The starting design, a 65-residue minibinder, lay with its first three strands against a sheet of its target, an IrrE N-terminal-like domain-containing protein from a marine sediment metagenome.

Target sequence: MKKEKKKPKDKYRRVKDKWIKATEKWLDILWCKEFAVVWYFDNIPDEENGRDGYVPIASVVTKPQYFDAVITADPVQLVTLSDEDIETKACHEIMHIVLSPYAEWGEQAMQTMGKKEVLGYREYESFAHERVASRLTQIVRRLDRNSKDGPCCHKHEPKQKAPPAKKS

Starting design: SRRFVFFRDRDGDYYVYVVDDDRRRILQNIKVDPYRDDGRSYFYYDGRRYYIDDDDNVVYRRPRQ

Predicted starting complex, target first:
């Protein structure tokens, strides 16, 4: 998918490929493969960041009515993460796709509100959205780890969760 | 602020998503002509012209040859 014209001297190629592979895995596990995803990497300087000097490692934006998504990541920050952190962060970003139909419903609801109500609603919605994404991530990661431990009683028909056919 | 994400689809057509990160939304999908008479791809958004440079970045000044 990304055999496009990336420059041959991209020193972040390895971590970018790892990130794409992790997010593709979670798109599959979380049943979001209908989304047409564009992976974007940007060394975003901190001049336009959020109010607190916080620079996000990754983000997801969507148009769920059309099953479109952009997953953006900062490869400079990604290279500092362990494989476990990349896996958890990838799962978290895909949770934004999972939640996107509800987020879109919230946008429609805000169109019927006055300006003061929108301000309060949006602030709370942003907090709640991230909290739910984080909780779902922890739940799904725990379940995923448990399913890989296999049965302790040696059933005669063991179910193997085949590791994905990693063609990426 | 607006963020632009350039991409090519599998058929080689040029597109730009206009993105609102604060709302986690793609606002618009703009089809971009890959070549013009001067060989430079550009598009309009909100009355301003933007170009696609040789590194596939969206810039608001015409890239030099």
């Amino acid at each position: 998918m990304k055999k496009e014209k990336k420059k041959p001297k991209d020193k972040y190629r390895r971590v970018k490929d790892k990130w794409i592979k992790a997010t593709e895995k979670w798109l599959d596990i979380l049943w979001c493969k209908e989304f047409a995803v564009v992976w974007y990497f940007d060394n975003i300087p901190d001049e336009e960041n959020g109010r607190d000097g916080y620079v996000p490692i990754a983000s997801v934006v969507t148009k769920p009515q059309y099953f479109d998504a952009v997953i953006t990541a900062d490869p400079v920050q990604l290279v500092t993460l362990s494989d476990e952190d990349i896996e958890t962060k990838a799962c978290h970003e895909i949770m934004h796709i999972v939640l996107s139909p509800y987020a879109e419903w919230g946008e429609q609801a805000m169109q019927t509100m006055g300006k003061k109500e929108v301000l309060g609603y949006r602030e709370y919605e942003s907090f709640a959205h991230e909290r739910v994404a984080s909780r779902l991530t922890q739940i799904v990661r725990r379940l995923d780890r448990n399913s890989k431990d296999g049965p302790c009683c040696h059933k005669h028909e063991p179910k193997q969760k085949a590791p994905p056919a990693k063609k990426s | 602020s607006r963020r632009f994400v350039f991409f090519r689809d599998r058929d080689g057509d040029y597109y730009v998503y206009v993105v609102d990160d604060d709302r986690r939304r793609i606002l618009q999908n703009i089809k971009v002509d890959p070549y013009r008479d001067d060989g430079r791809s550009y598009f309009y958004y909100d009355g301003r012209r933007y170009y696609i440079d040789d590194d596939d970045n969206v810039v608001y000044r015409r890239p030099r040859q």

Binder R24 and I26 paired with the backbone of target T62, and I26 nestled among target V61, T62, K63, D68, A69 and V70. Binder V5, F7, Y17 and V19 covered target V38, Y40, V61 and V70, while binder R25 formed a salt bridge with target E104. All structures and outcomes here were computed rather than measured, and real binding may differ. Each candidate was built on the best design so far, the parent sequence.

Following F7M/R25Y, the binder was predicted to bind far more weakly. The model could not place it reliably. The changes removed the ring resting on target V38 and the charge paired with target E104, and either loss could have mattered.

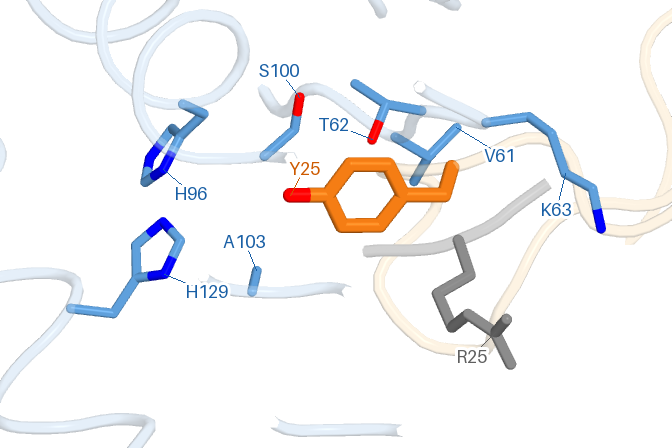
R25Y, overlaid on the parent's pose near target T62, K63 and H96, with the old side chain gray, the new one orange and target residues blue. Dashes in these pictures mark polar contacts in a single prediction; the text goes by what most predictions agree on, which may be fewer bonds.

With V5S/D20F/R24Y introduced, predicted affinity fell sharply, and no dependable pose emerged. Serine offered less nonpolar surface to target Y40 and V70, tyrosine could not keep the salt bridge to target E130, and phenylalanine added bulk where the binder had only grazed target V61.

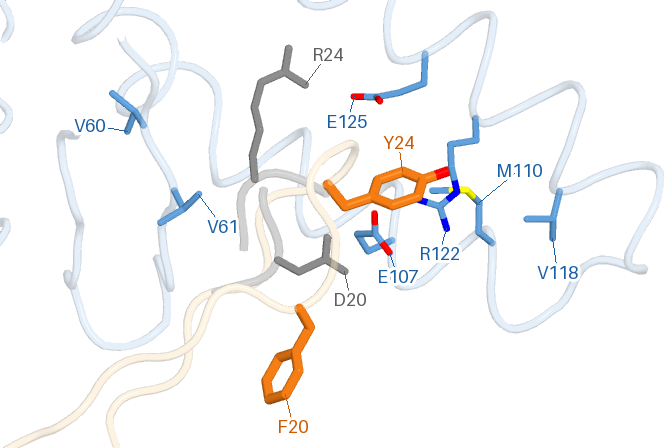
R24Y and D20F, overlaid on the parent's pose near target V61, R122 and E125.

The binder bearing D20S/D21Q/R23Q was expected to stick about as well as the parent sequence, which was retained. Binder Q23 lay against target E107 and R122 without the former like-charge pairing with R122. That relief may have been offset as binder R3 left target T72 and binder Y17 left target V38.

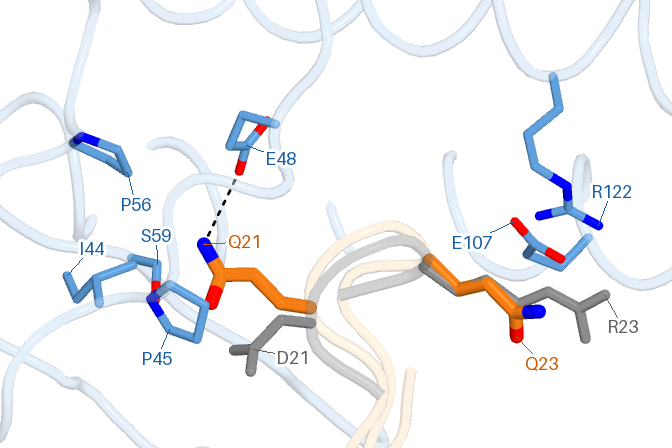
D21Q and R23Q with target S59, E107 and R122.

With V19L/I26V/D55T in place, the binder appeared in the model to underperform the parent sequence. The pose shifted, and binder L19 reached target V70. However, the shorter V26, though still paired with target T62, lost target K63, D68, A69 and V70, suggesting an underfilled pocket.

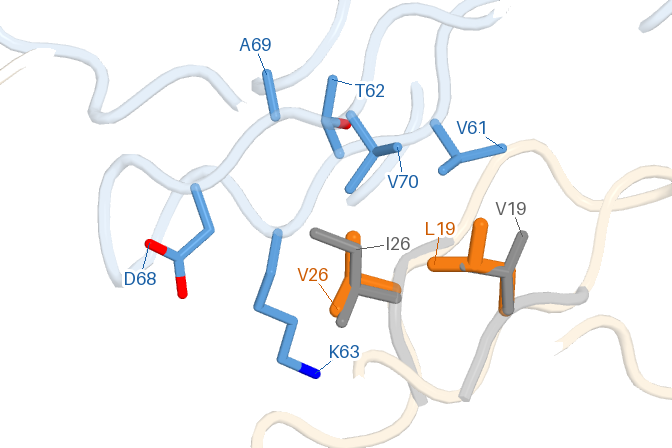
I26V and V19L with target V61, T62, D68 and V70.

By the model's reckoning, the D21I/I26N/D55Q variant was a far weaker binder than the parent sequence. Its placement was uncertain. Binder D21 and D55 had hardly met the target, so the likeliest cause was a polar amide replacing isoleucine between target V61 and V70.

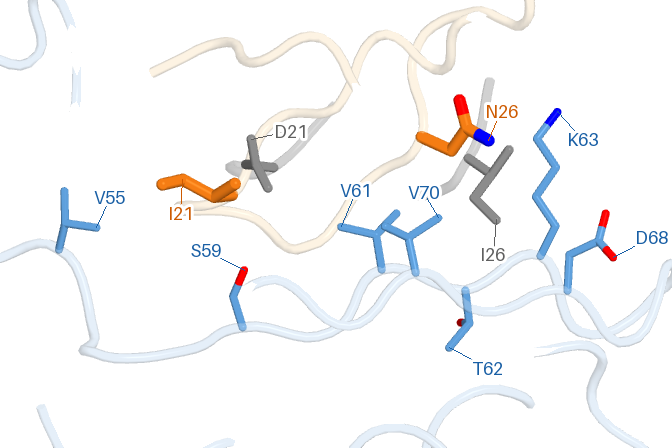
I26N and D21I with target S59, V61 and V70.

Following R3S/Y17D/V19I, computed binding was much weaker, with no trustworthy pose. Binder R3 had hydrogen-bonded to target T72, and Y17 had spanned target V38, D68 and V70. Both replacements were shorter, and the aspartate may also have been repelled by target D68.

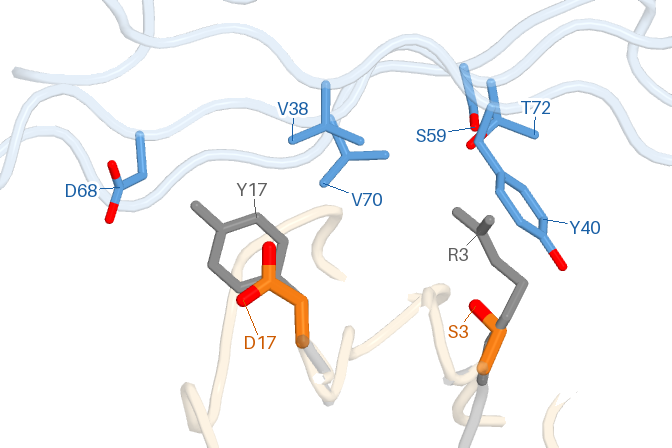
R3S and Y17D, overlaid on the parent's pose near target D68, V70 and T72.

With R3N/F4L introduced, modelled affinity dropped steeply, and the binder found no convincing position. Asparagine may have been too short to reach target T72. Binder F4 had only brushed target Y40, so any effect of leucine was perhaps on the binder's own fold.

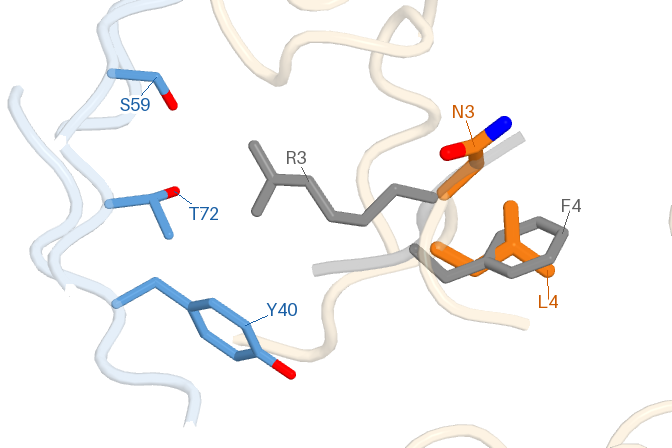
R3N and F4L, overlaid on the parent's pose near target Y40 and T72.

The binder bearing R3M/V5I/Y17M was predicted to stick far worse than the parent sequence. No reliable complex emerged. All the replacements were hydrophobic, but methionine could not reproduce arginine's hydrogen bond to target T72 or tyrosine's flat ring over target V70. Greasiness alone was apparently insufficient.

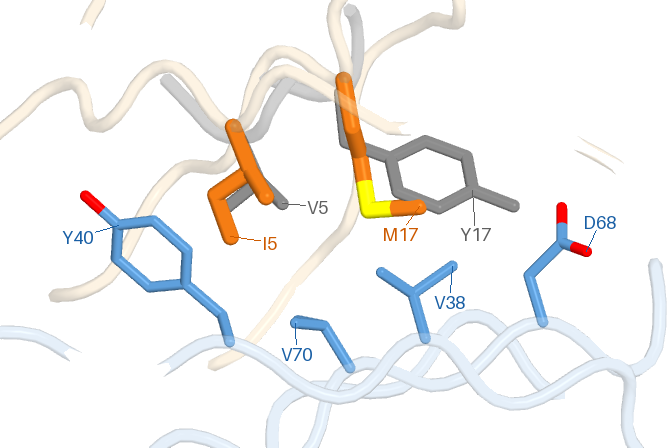
Y17M and V5I with target V38, Y40, D68 and V70.

With D20H/D21E in place, the binder was modelled as falling far short of the parent sequence. Its pose was unresolved. The binder's two aspartates had made only glancing contact around target S59 and V61, so the contacts did not explain the result.

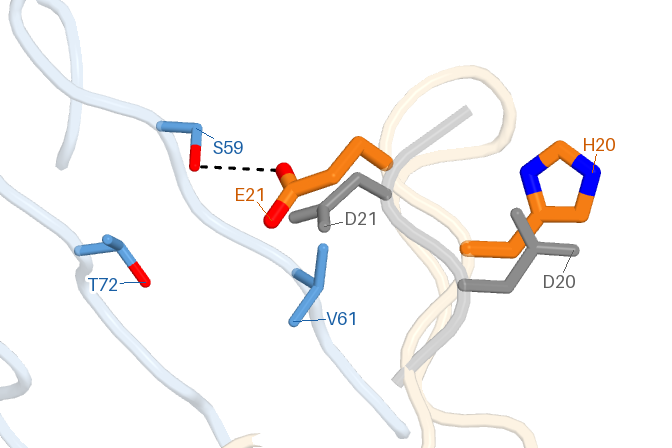
D21E and D20H with target S59, V61 and T72.

By the model's reckoning, the D56S/N57D variant was a stronger binder, and it became the parent sequence. Neither position had held steady contact before. In a shifted pose, binder D57 formed a salt bridge with target K16 and paired with the backbone of target F41, despite nearby target D10, while binder S56 skimmed target Y40. Binder V58 settled on target Y40, and binder V59 touched target I20 and paired with target W39. Engaging this strand edge probably explained the gain.

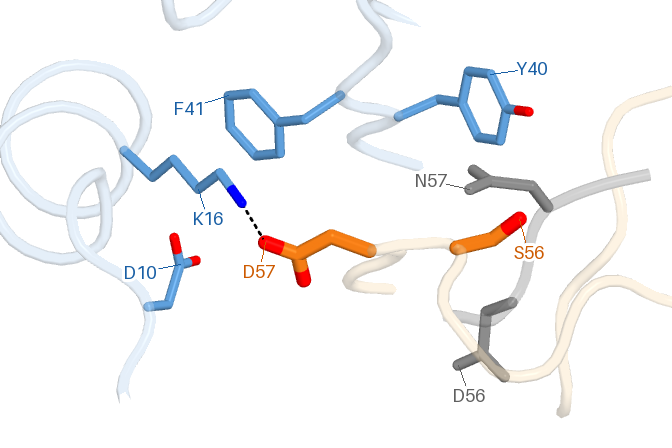
N57D and D56S with target D10, K16, Y40 and F41, the old binder overlaid on the new pose.

Following F7I/V19G/Y60L, the binder was expected to bind more weakly. Binder I7 still rested on target V38, but G19 nearly lost target V61, and L60 gave up tyrosine's packing on target A36 and V38. Binder R3 and D57 also lost contacts. Smaller side chains seemed to leave the sheet poorly covered.

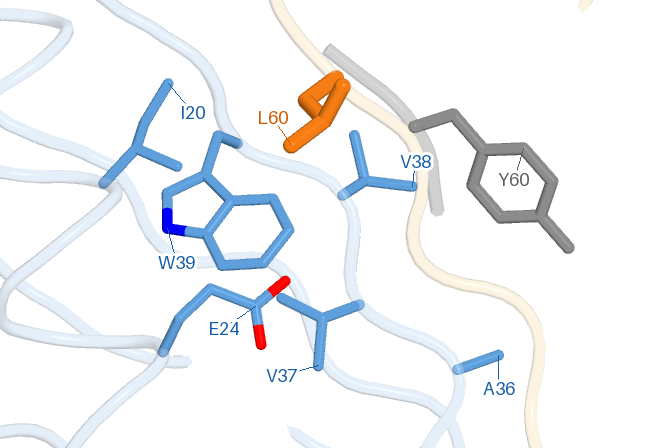
Y60L with target A36, V37 and V38.

With D20S/R25D/D54N introduced, computed affinity fell a long way, and the model gave no credible pose. D20S had appeared earlier in a neutral candidate, and binder D54 had no steady contact. Suspicion therefore fell on R25D, which put a negative charge beside target E104 and E107.

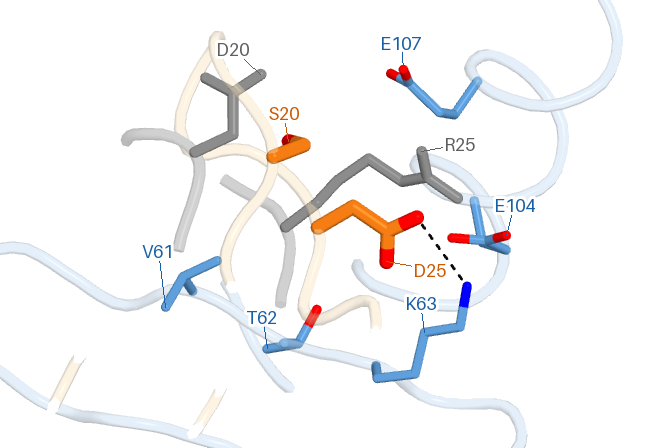
R25D and D20S with target V61, E104 and E107.

The binder bearing R23E/L27F was predicted to stick worse than the parent sequence. Binder E23 gained a salt bridge with target R122 but sat near target E107, apparently trading one repulsion for another. Binder F27, like the leucine, only grazed target K63. Some polar contacts formed elsewhere, but binder Y17 and Y60 lost packing on target V38 and A36, respectively.

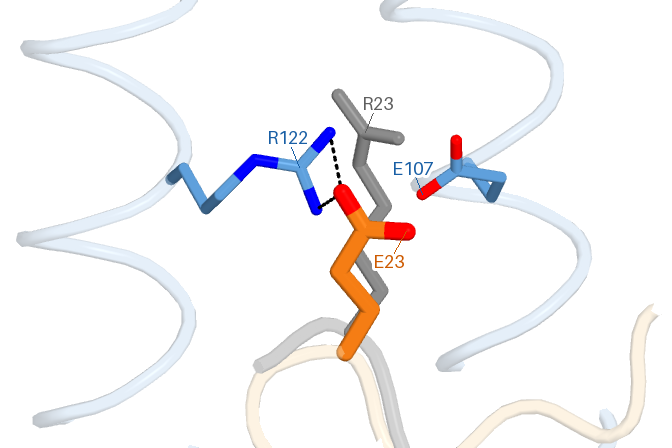
R23E with target E107 and R122.

With Y17H/V58S in place, the binder appeared in the model to outbind the parent sequence, and both changes were carried forward. Binder H17 kept a ring against target D68 and V70 but left V38, and binder S58 eased off target Y40. Histidine may have suited the acidic neighbour, but the thinner contacts did not account for the gain.

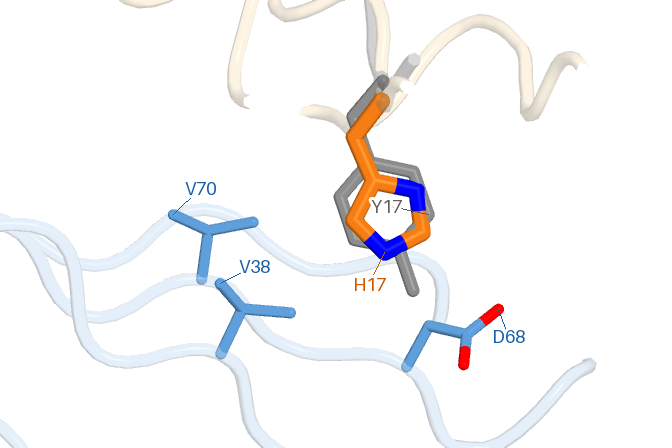
Y17H with target V38, D68 and V70.

By the model's reckoning, the F7Y/V59E variant was a weaker binder than the parent sequence. Binder Y7 stayed on target V38. Binder E59 kept its backbone pairing with target W39 and gained a salt bridge to target R13, but lost valine's packing on target I20 and W39, plausibly the greater cost. Binder P63 also left target E34 and A36.

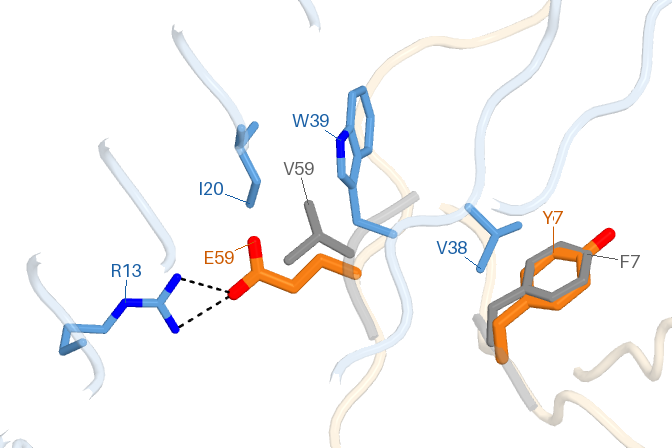
V59E and F7Y with target R13, I20, V38 and W39.

Following F7Y/R10D/I52V, the binder was predicted to bind more strongly, and this candidate became the parent sequence. Binder Y7 covered target V38 as phenylalanine had, while binder positions 10 and 52 made no steady contact before or after. Binder Q65 gained a backbone hydrogen bond to target K33, and binder Y60 left target V38. The contacts offered no clear cause.

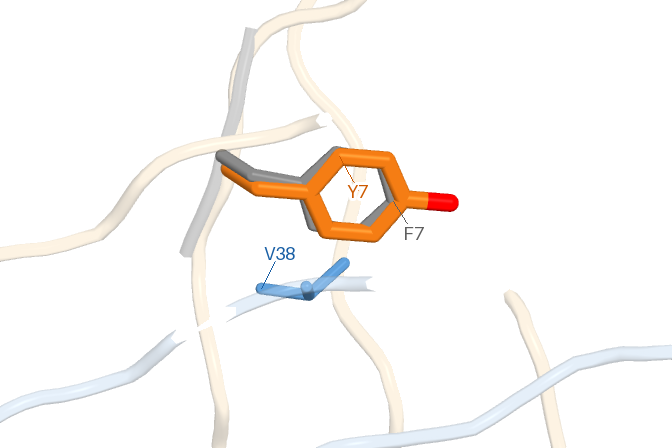
F7Y with target V38.

With L27I/Q65E introduced, modelled affinity held roughly steady, and the parent sequence stayed. Binder I27 lost a faint contact with target K63. Binder E65 gave up the hydrogen bond to target K33 and formed no salt bridge instead, suggesting that both positions were peripheral.

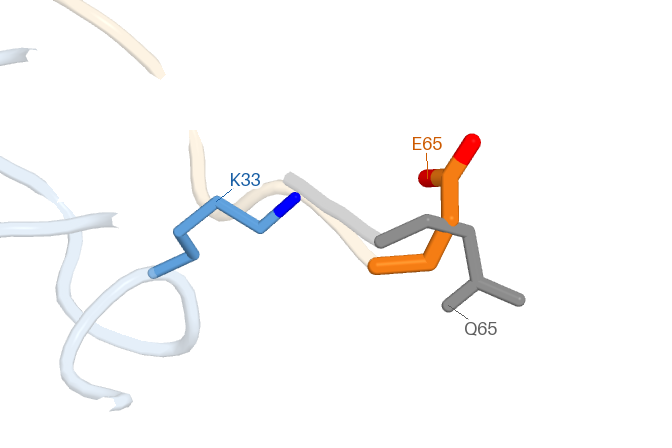
Q65E with target K33.

The binder bearing Y15R/V59E was expected to stick worse than the parent sequence. Binder position 15 stayed clear of the target. Binder E59 bridged to target R13 and K16 but approached target D10 and again lost target I20. Although binder Y60 gained contacts, binder D57 lost its hold on target K16 and F41, so the glutamate may have displaced an existing anchor.

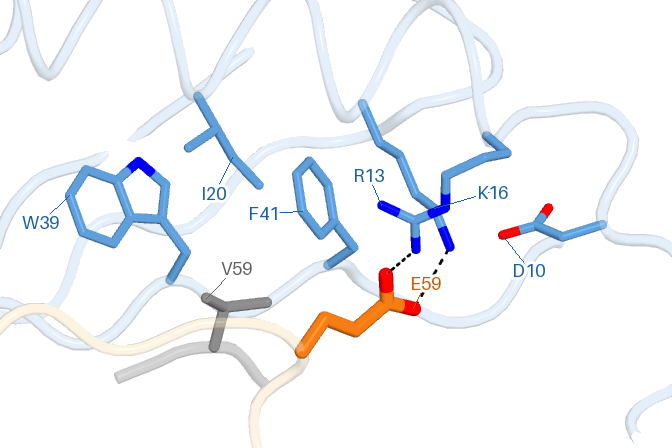
V59E with target D10, R13, K16 and F41.

The best design overall was the F7Y/R10D/I52V candidate, which also carried D56S/N57D and Y17H/V58S. It was predicted to bind far better than the starting design, with a confidently modelled interface.

Final design: SRRFVFYRDDDGDYYVHVVDDDRRRILQNIKVDPYRDDGRSYFYYDGRRYYVDDDSDSVYRRPRQ

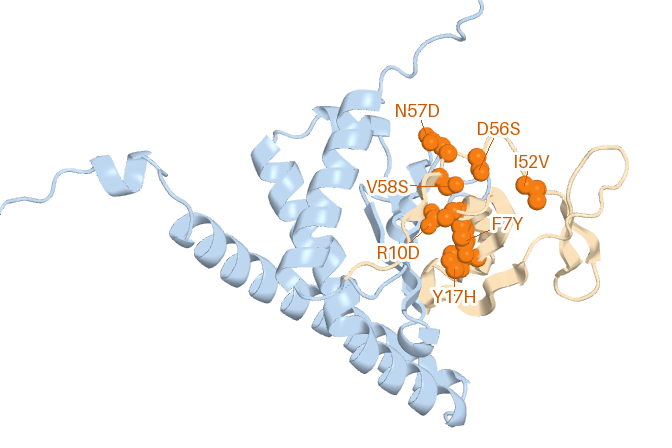
The final complex, with the target pale blue, the binder pale orange and side chains that differ from the start as orange spheres.

Although no change was tested alone, the predictions favored a binder that paired with two stretches of target backbone: T62 through binder R24 and I26, and F41, W39, V37 and K33 through binder D57, V59, R61 and R64. Between them, they favored isoleucine at binder position 26, valines at 5 and 19, and rings at 7, 17 and 60 over the target's largely nonpolar sheet. Valine at binder position 59 suited target I20 and W39, and arginine at 3 reached target T72. Charges were best matched locally, with binder D57 facing target K16, and binder R24, R25 and R61 facing target E125, E104 and E24, respectively. The predictions disfavored candidates that shrank the residue at binder position 26 or made it polar, replaced R3, or put acids at 17, 23, 25 or 59, even where a new salt bridge formed.